# Shaping a minibinder against SpoVG

The target is the bacterial septation protein SpoVG.

Target sequence: MQITDVRIQIIKSPRNKLMAFASLTIDDALVIKDFQIFSATSGCFVGMPSRKMPDGTWRETVFAISTELSEQIKQTILRAYEDEINKPENRPDHNP

Starting binder sequence: GPSAADQIQMLLTAMRNQLKHGLPIRRDSPIQRDLFAELLVDSRAEIEALGGETPESAARVARLRRELDEVERLFRRRFAQ

The predicted pose of the binder on its target:
Amino acid sequence: MQITDVRIQIIKSPRNKLMAFASLTIDDALVIKDFQIFSATSGCFVGMPSRKMPDGTWRETVFAISTELSEQIKQTILRAYEDEINKPENRPDHNP
Amino acid sequence: GPSAADQIQMLLTAMRNQLKHGLPIRRDSPIQRDLFAELLVDSRAEIEALGGETPESAARVARLRRELDEVERLFRRRFAQ
């Protein structure tokens, strides 16, 4: 099982710790959407896709059973997020 | 997009699942203890800032407090030993 693509959607005007959403493509065949990227001073954290239930609570819809896959998913997403926020089009324009 | 309360609940859900199913704590992981401690402190402040002016919003705040208390308990169990 291989992660074959990662897409990042940066939230333009974040008001809280939620900074972006991510999607993964598995084996060029299955897309999983709505991973969350939270950011704080100490670093970034990846949340698994979740759905808001009728009673107002949230439930994960996807999770990795193995520790190794869970780490691989999260590190792959975080690496892609860092690359995305460092692209020229996502940086403030500045003229020294 | 998600409301402030929804974003807090999404974060708490994500943290609970990490703490329950957990990656091994690595000596060099920059995101584990310090990040979760920061997120928990900030989440409590954000919950208290939501206000509980109606019965519905007061119930929401109470539910978020209970969720936060559980996540803090899991955090202490995972990182206090």

Every structure here, and every gain or loss in binding, is a computed prediction that no measurement has confirmed.

## The binder's helices and the target's strands

What happens if the binder takes A14Y in helix 1 and L35N in helix 2? The pair is predicted to be strongly deleterious. Both original residues rest on target F45, with L35 also covering target S42, G43 and C44, and afterwards the binder cannot be placed reliably. Tyrosine may crowd a small space while asparagine removes a greasy contact, but we cannot separate the two effects.

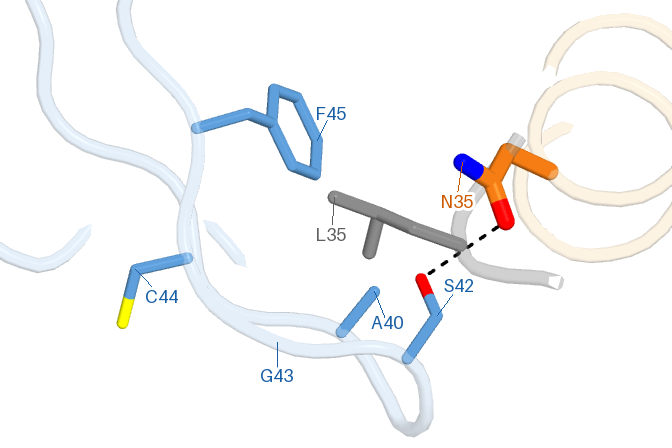
L35N beside target A40, S42, G43, C44 and F45, with the old side chain gray, the new one orange and target residues blue. In every panel, a dashed line is a polar contact in that particular model; a bond that most other predictions lack is treated as absent in the text.

How about E53Y in a binder loop, with A80S in helix 3? This step is predicted to be neutral. Neither position keeps in touch with the target before or after, which probably explains the indifference. The starting design remains the incumbent, the best so far and the base for each new step.

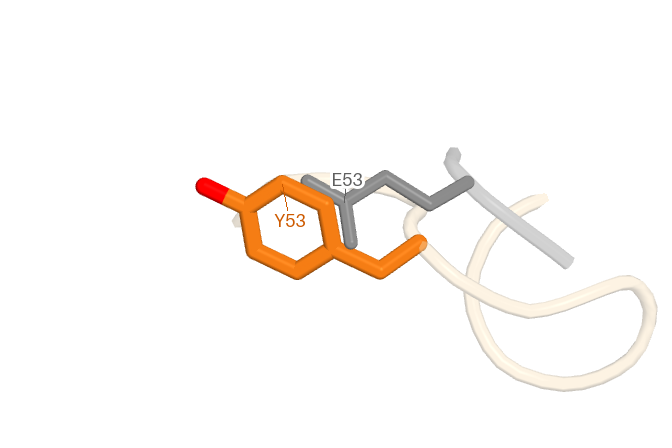
E53Y, with no target residue near enough to draw.

What do the chemically modest swaps D6N in helix 1 and E38D in helix 2 do? They are predicted to be deleterious. Binder D6 lies against target W58 and forms a salt bridge with target K52, whereas uncharged asparagine offers only a hydrogen bond to K52. Binder E38 hydrogen-bonds to target T41 and S42, backbone included, but aspartate bonds only to S42, presumably because it is one carbon shorter.

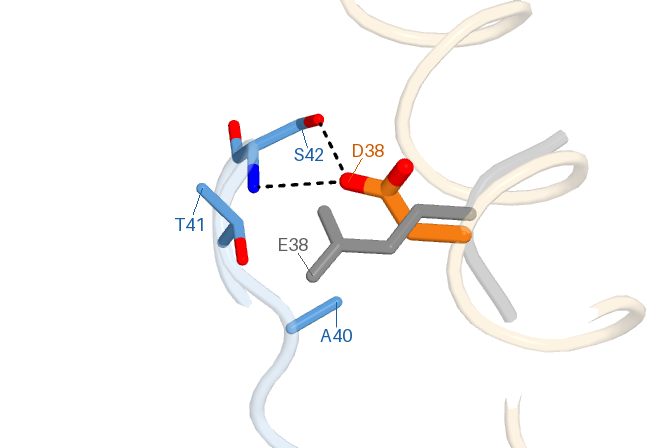
E38D next to target A40, T41 and S42.

Suppose helix 1 gains two acids, through M10D and N17E? The prediction is a strongly deleterious change. In the incumbent, M10 lies on target Q36 and W58, and N17 hydrogen-bonds to target E60. The variant has no dependable placement, so we can only infer the trouble: burying an aspartate is costly, and a glutamate facing E60 could repel it.

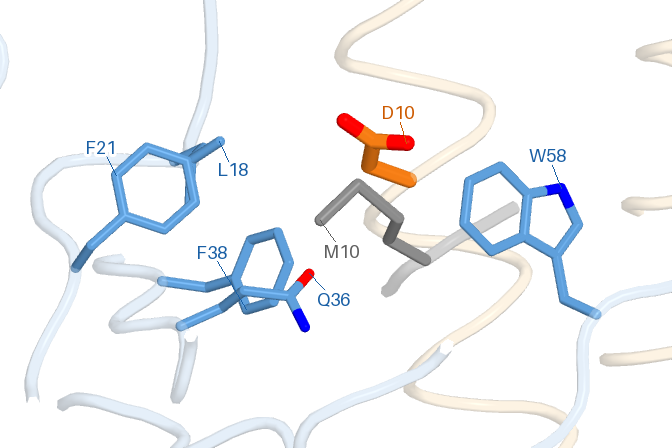
M10D among target L18, F21, Q36, F38 and W58.

How does the binder fare with L11Q in helix 1 and F36L in helix 2? Together they are predicted to be deleterious. Binder L11 spans target F38 and F45, while glutamine touches target K17 and F38 instead. Position 36 still meets F45, but binder M15 no longer does. Thinner nonpolar cover over that ring is a plausible cost.

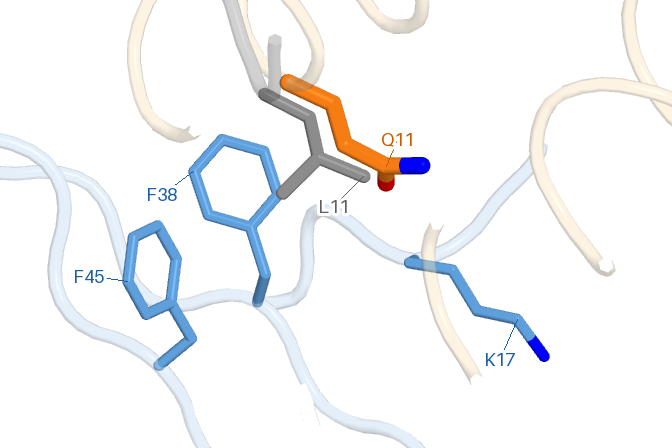
L11Q with target K17, F38 and F45.

And A4S in helix 1, combined with L35F? This step is also predicted to be deleterious. Position 4 only grazes target N16 in either form. The new phenylalanine keeps target G43 and F45 and adds A40, but gives up S42 and C44, and binder M15 again leaves F45. A rigid ring may fit this surface less well than leucine, although both are hydrophobic.

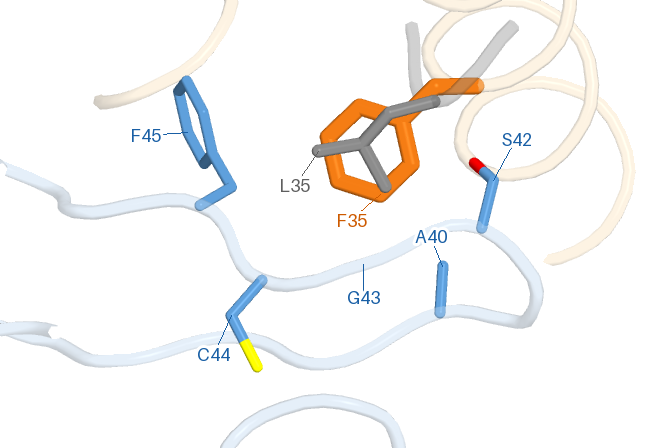
L35F against target A40, S42, G43, C44 and F45.

What if two side chains shrink, with Q7G in helix 1 and E38S? The result is predicted to be deleterious. Binder Q7 leans on target N16 and L18, whereas glycine hardly meets the target and tends to destabilize helices. Serine loses the glutamate's hydrogen bonds to target T41 and S42, again suggesting too short a reach. New backbone hydrogen bonds from binder S3 and D34 apparently do not compensate.

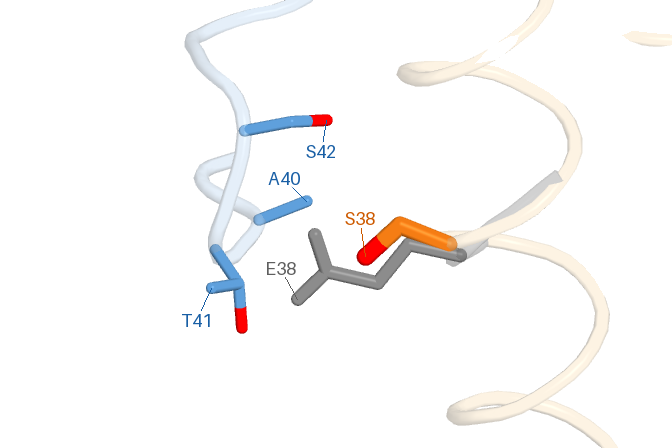
E38S near target A40, T41 and S42.

## The rim of the interface and the patch around target F45

What would you expect from L50A in helix 2 and F79L in helix 3? They are predicted to be beneficial, and both enter the incumbent. Neither position has a lasting contact with the target, old or new. Elsewhere, binder Q18, H21 and E46 gain hydrogen bonds to target E71, T67 and N16 respectively, while binder R26 loses its salt bridge to E71. The helices may settle differently, but direct contacts do not explain the gain.

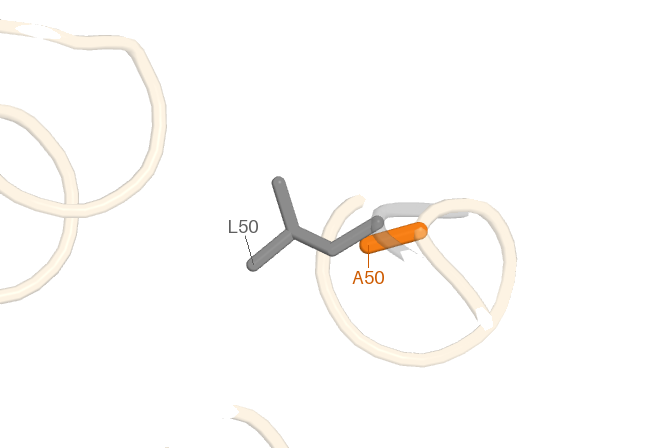
L50A, with no target residue close enough to show.

Where do L11V and the helix 2 swap D28E take this new incumbent? Their joint effect is predicted to be deleterious, so neither is kept. Valine touches target F38 just as leucine does in this design, and position 28 stays off the target with either acid. The contacts offer no clear reason for the loss.

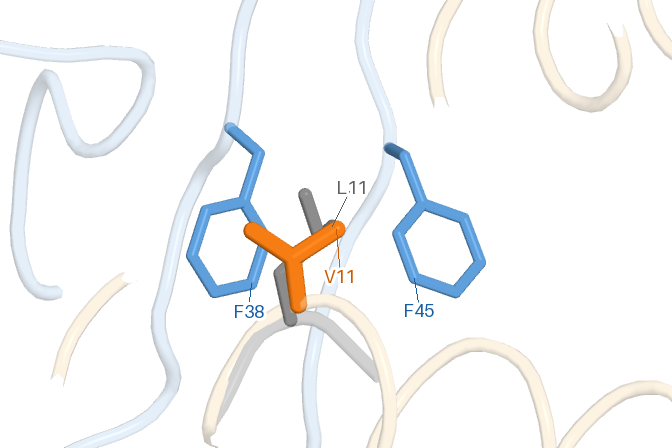
L11V facing target F38 and F45.

What comes of G22A, in the loop after helix 1, together with F36M? The predicted effect is neutral, and the incumbent stands. Methionine takes over the contact with target F45, while position 22 loses its faint touch on target T67 and E71. Hydrogen bonds to those two target residues disappear as others form to target N16 and C44, so the changes may cancel.

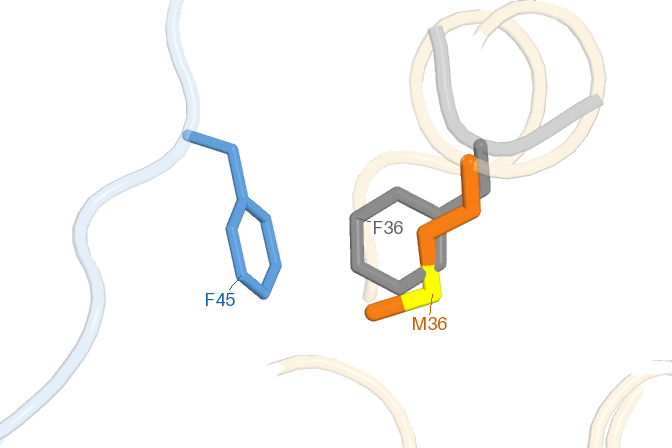
F36M beside target F45.

What if D28E returns, now with R44E in the same helix? This pairing is predicted to be beneficial and becomes the incumbent. The binder shifts on the target, and where D28 had no stable contact, E28 lies against target F45 and forms a salt bridge with target K74. Binder Q7 also gains hydrogen bonds to target N16 and the backbone of K17.

Glutamate's extra length seems useful in this arrangement. Yet the same swap made no such contact alongside L11V, so its partner may matter, even though position 44 stays away from the target.

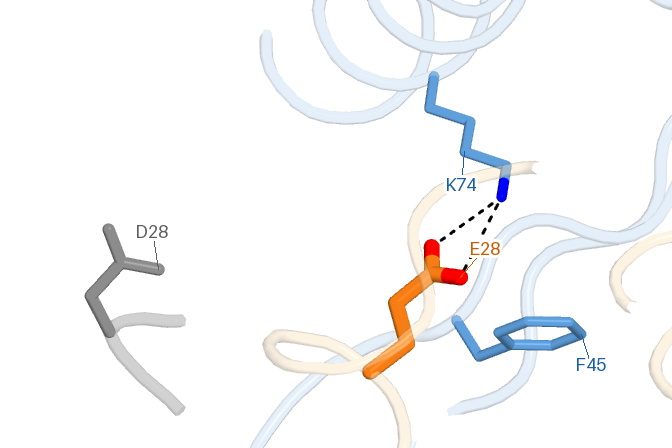
D28E with target F45 and K74, the old binder overlaid on the new pose.

## The target's loops and the binder residues facing them

How does helix 2 respond to D34F and D42L? The swaps are predicted to be strongly deleterious. Binder D34 hydrogen-bonds to target S42, and binder D42 bonds to target N16 and pairs with the charge of target K17. Their replacements still touch S42 and K17 but cannot make these polar bonds. The binder moves, and its Q7 lets go of the target backbone at K17 and L18. These loops seem to prefer polar partners here.

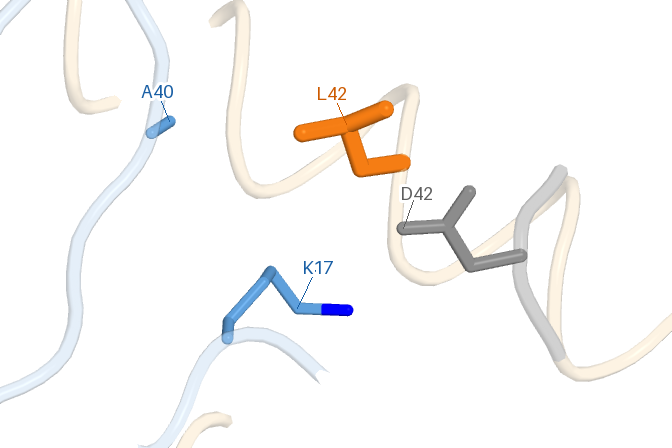
D42L near target K17 and A40, the old binder overlaid on the new pose.

What about L35V with E38P? A strongly deleterious effect is predicted. As the binder repositions, residue 35 trades target K17 and F38 for G43, C44 and F45, keeping A40. Proline loses the glutamate's hydrogen bond to target T41 and, lacking a backbone NH, may distort helix 2. Binder Q7 again loses its bonds to the target backbone.

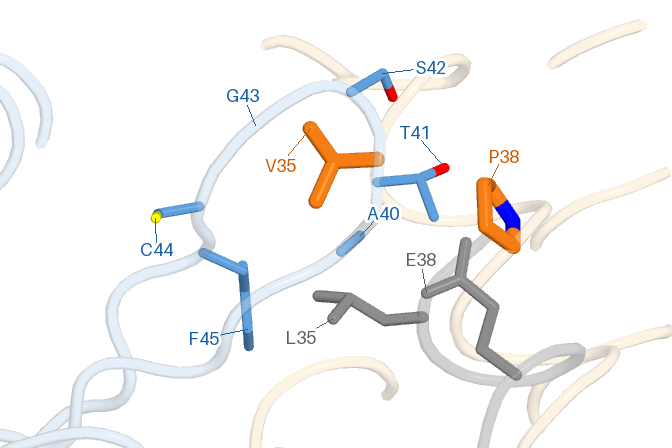
L35V and E38P along target A40 through F45, the old binder overlaid on the new pose.

What follows when two loop prolines are replaced, through P2I and P24S? This too is predicted to be strongly deleterious. Binder position 2 moves from target L18 to F21, and serine gives up the contact of P24 with target T67. The binder sits differently, and its Q7 once more releases the target backbone. The stiffness of proline may help to hold the two ends of helix 1 in place.

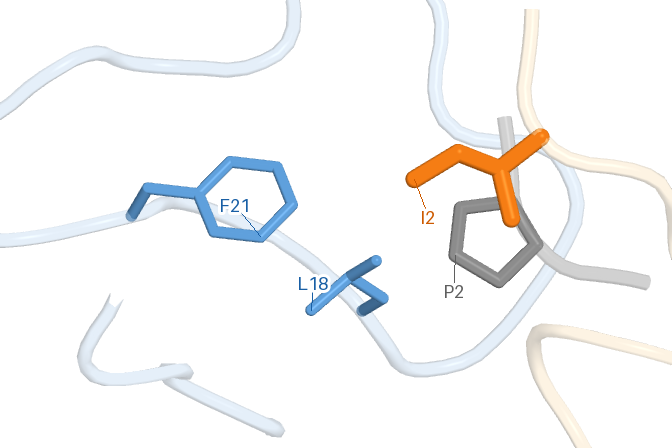
P2I with target L18 and F21.

How do E28P and Q32N, both in helix 2, compare with the incumbent? They are predicted to be strongly deleterious. Proline abandons target F45 and the salt bridge to target K74, while position 32 leaves F45 to hydrogen-bond with target S42. Binder R27 also loses its salt bridge to target E71. The new hydrogen bond seems a poor exchange for the lost packing and charge pairing.

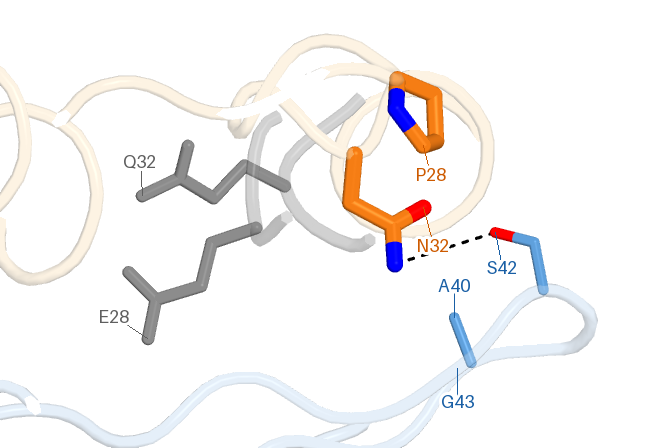
E28P and Q32N with target A40, S42 and G43, the old binder overlaid on the new pose.

## The surfaces around target W58 and C44

What does L11V do when paired with T13A, also in helix 1? The combination is predicted to be beneficial, and the incumbent takes both swaps. Valine preserves the contacts with target F38 and F45. Alanine stays on target W58 but gives up threonine's hydrogen bond to its backbone and the contact with target R59. Meanwhile binder Q9 reaches target T57, binder N17 reaches target F63, and binder R60 no longer sits near the like charge of target K52.

Smaller side chains may let the helix settle closer, and alanine favors helices. Since L11V also appeared in a deleterious pair, we cannot call valine an improvement by itself.

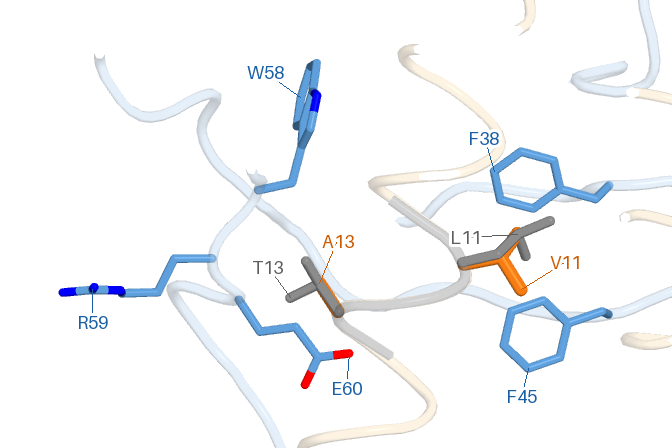
T13A and L11V with target F38, F45, W58, R59 and E60.

What happens when helix 2 receives two aromatics, I31Y and E38W? The step is predicted to be strongly deleterious. In the incumbent, I31 sits on target G43 and C44, and E38 touches target K17 and A40 while hydrogen-bonding to T41. No trustworthy arrangement emerges for the variant. The rings may be too bulky, and tryptophan cannot accept hydrogen bonds as a carboxylate does.

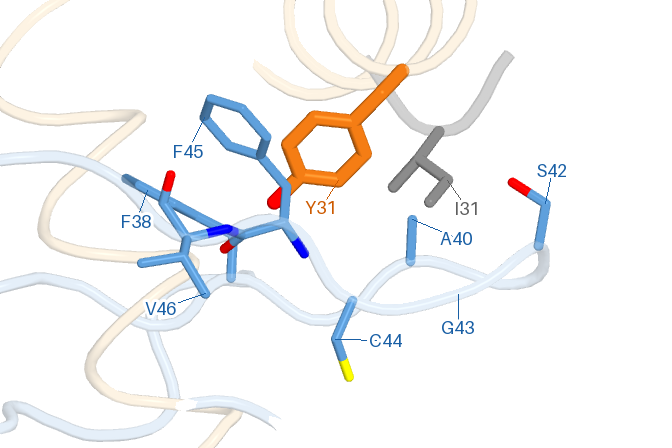
I31Y near target F38, A40 and S42 through V46, the variant overlaid on the earlier design's pose.

## The whole interface

The best design carries L11V, T13A, D28E, R44E, L50A and F79L. It is predicted to bind far better than the start, with a confidently modelled interface.

Final binder sequence: GPSAADQIQMVLAAMRNQLKHGLPIRRESPIQRDLFAELLVDSEAEIEAAGGETPESAARVARLRRELDEVERLFRRRLAQ

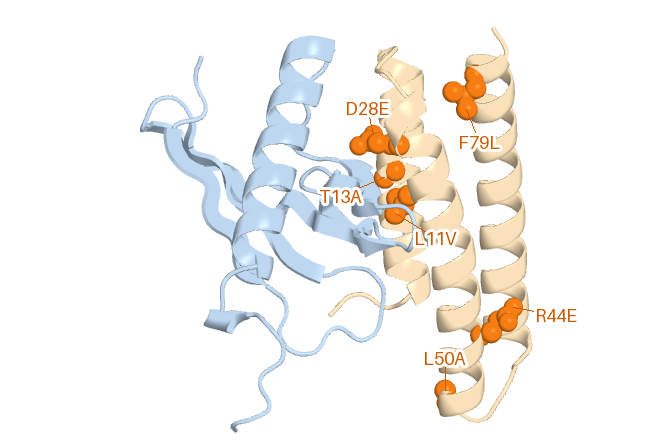
The final complex, with the target pale blue, the binder pale orange and side chains that differ from the start as orange spheres.

So what does SpoVG want from a binder? Every step changes two residues, so preferences at single positions remain inferences. The predictions favor a largely nonpolar center: binder M10, V11, A13, A14 and L35 over target F38, F45 and W58, with binder I31 on target G43 and C44. Small side chains suit positions 13 and 14, and leucine suits 35.

Around that center, they favor polar groups with the right reach. Binder Q7 bonds to the target's N16 to L18 loop, N17 to target E60, D34 to target S42, and a full-length glutamate at 38 to target T41. Binder acids at 6, 28, 42 and 46 meet target K52, K74, K17 and R15 respectively, and binder R27 meets target E71.

They also favor keeping the binder's loop prolines at 2 and 24. They disfavor prolines at 28 and 38, large rings at 14, 31, 35 and 38, acids at 10 and 17, and hydrophobic replacements for the aspartates at 34 and 42.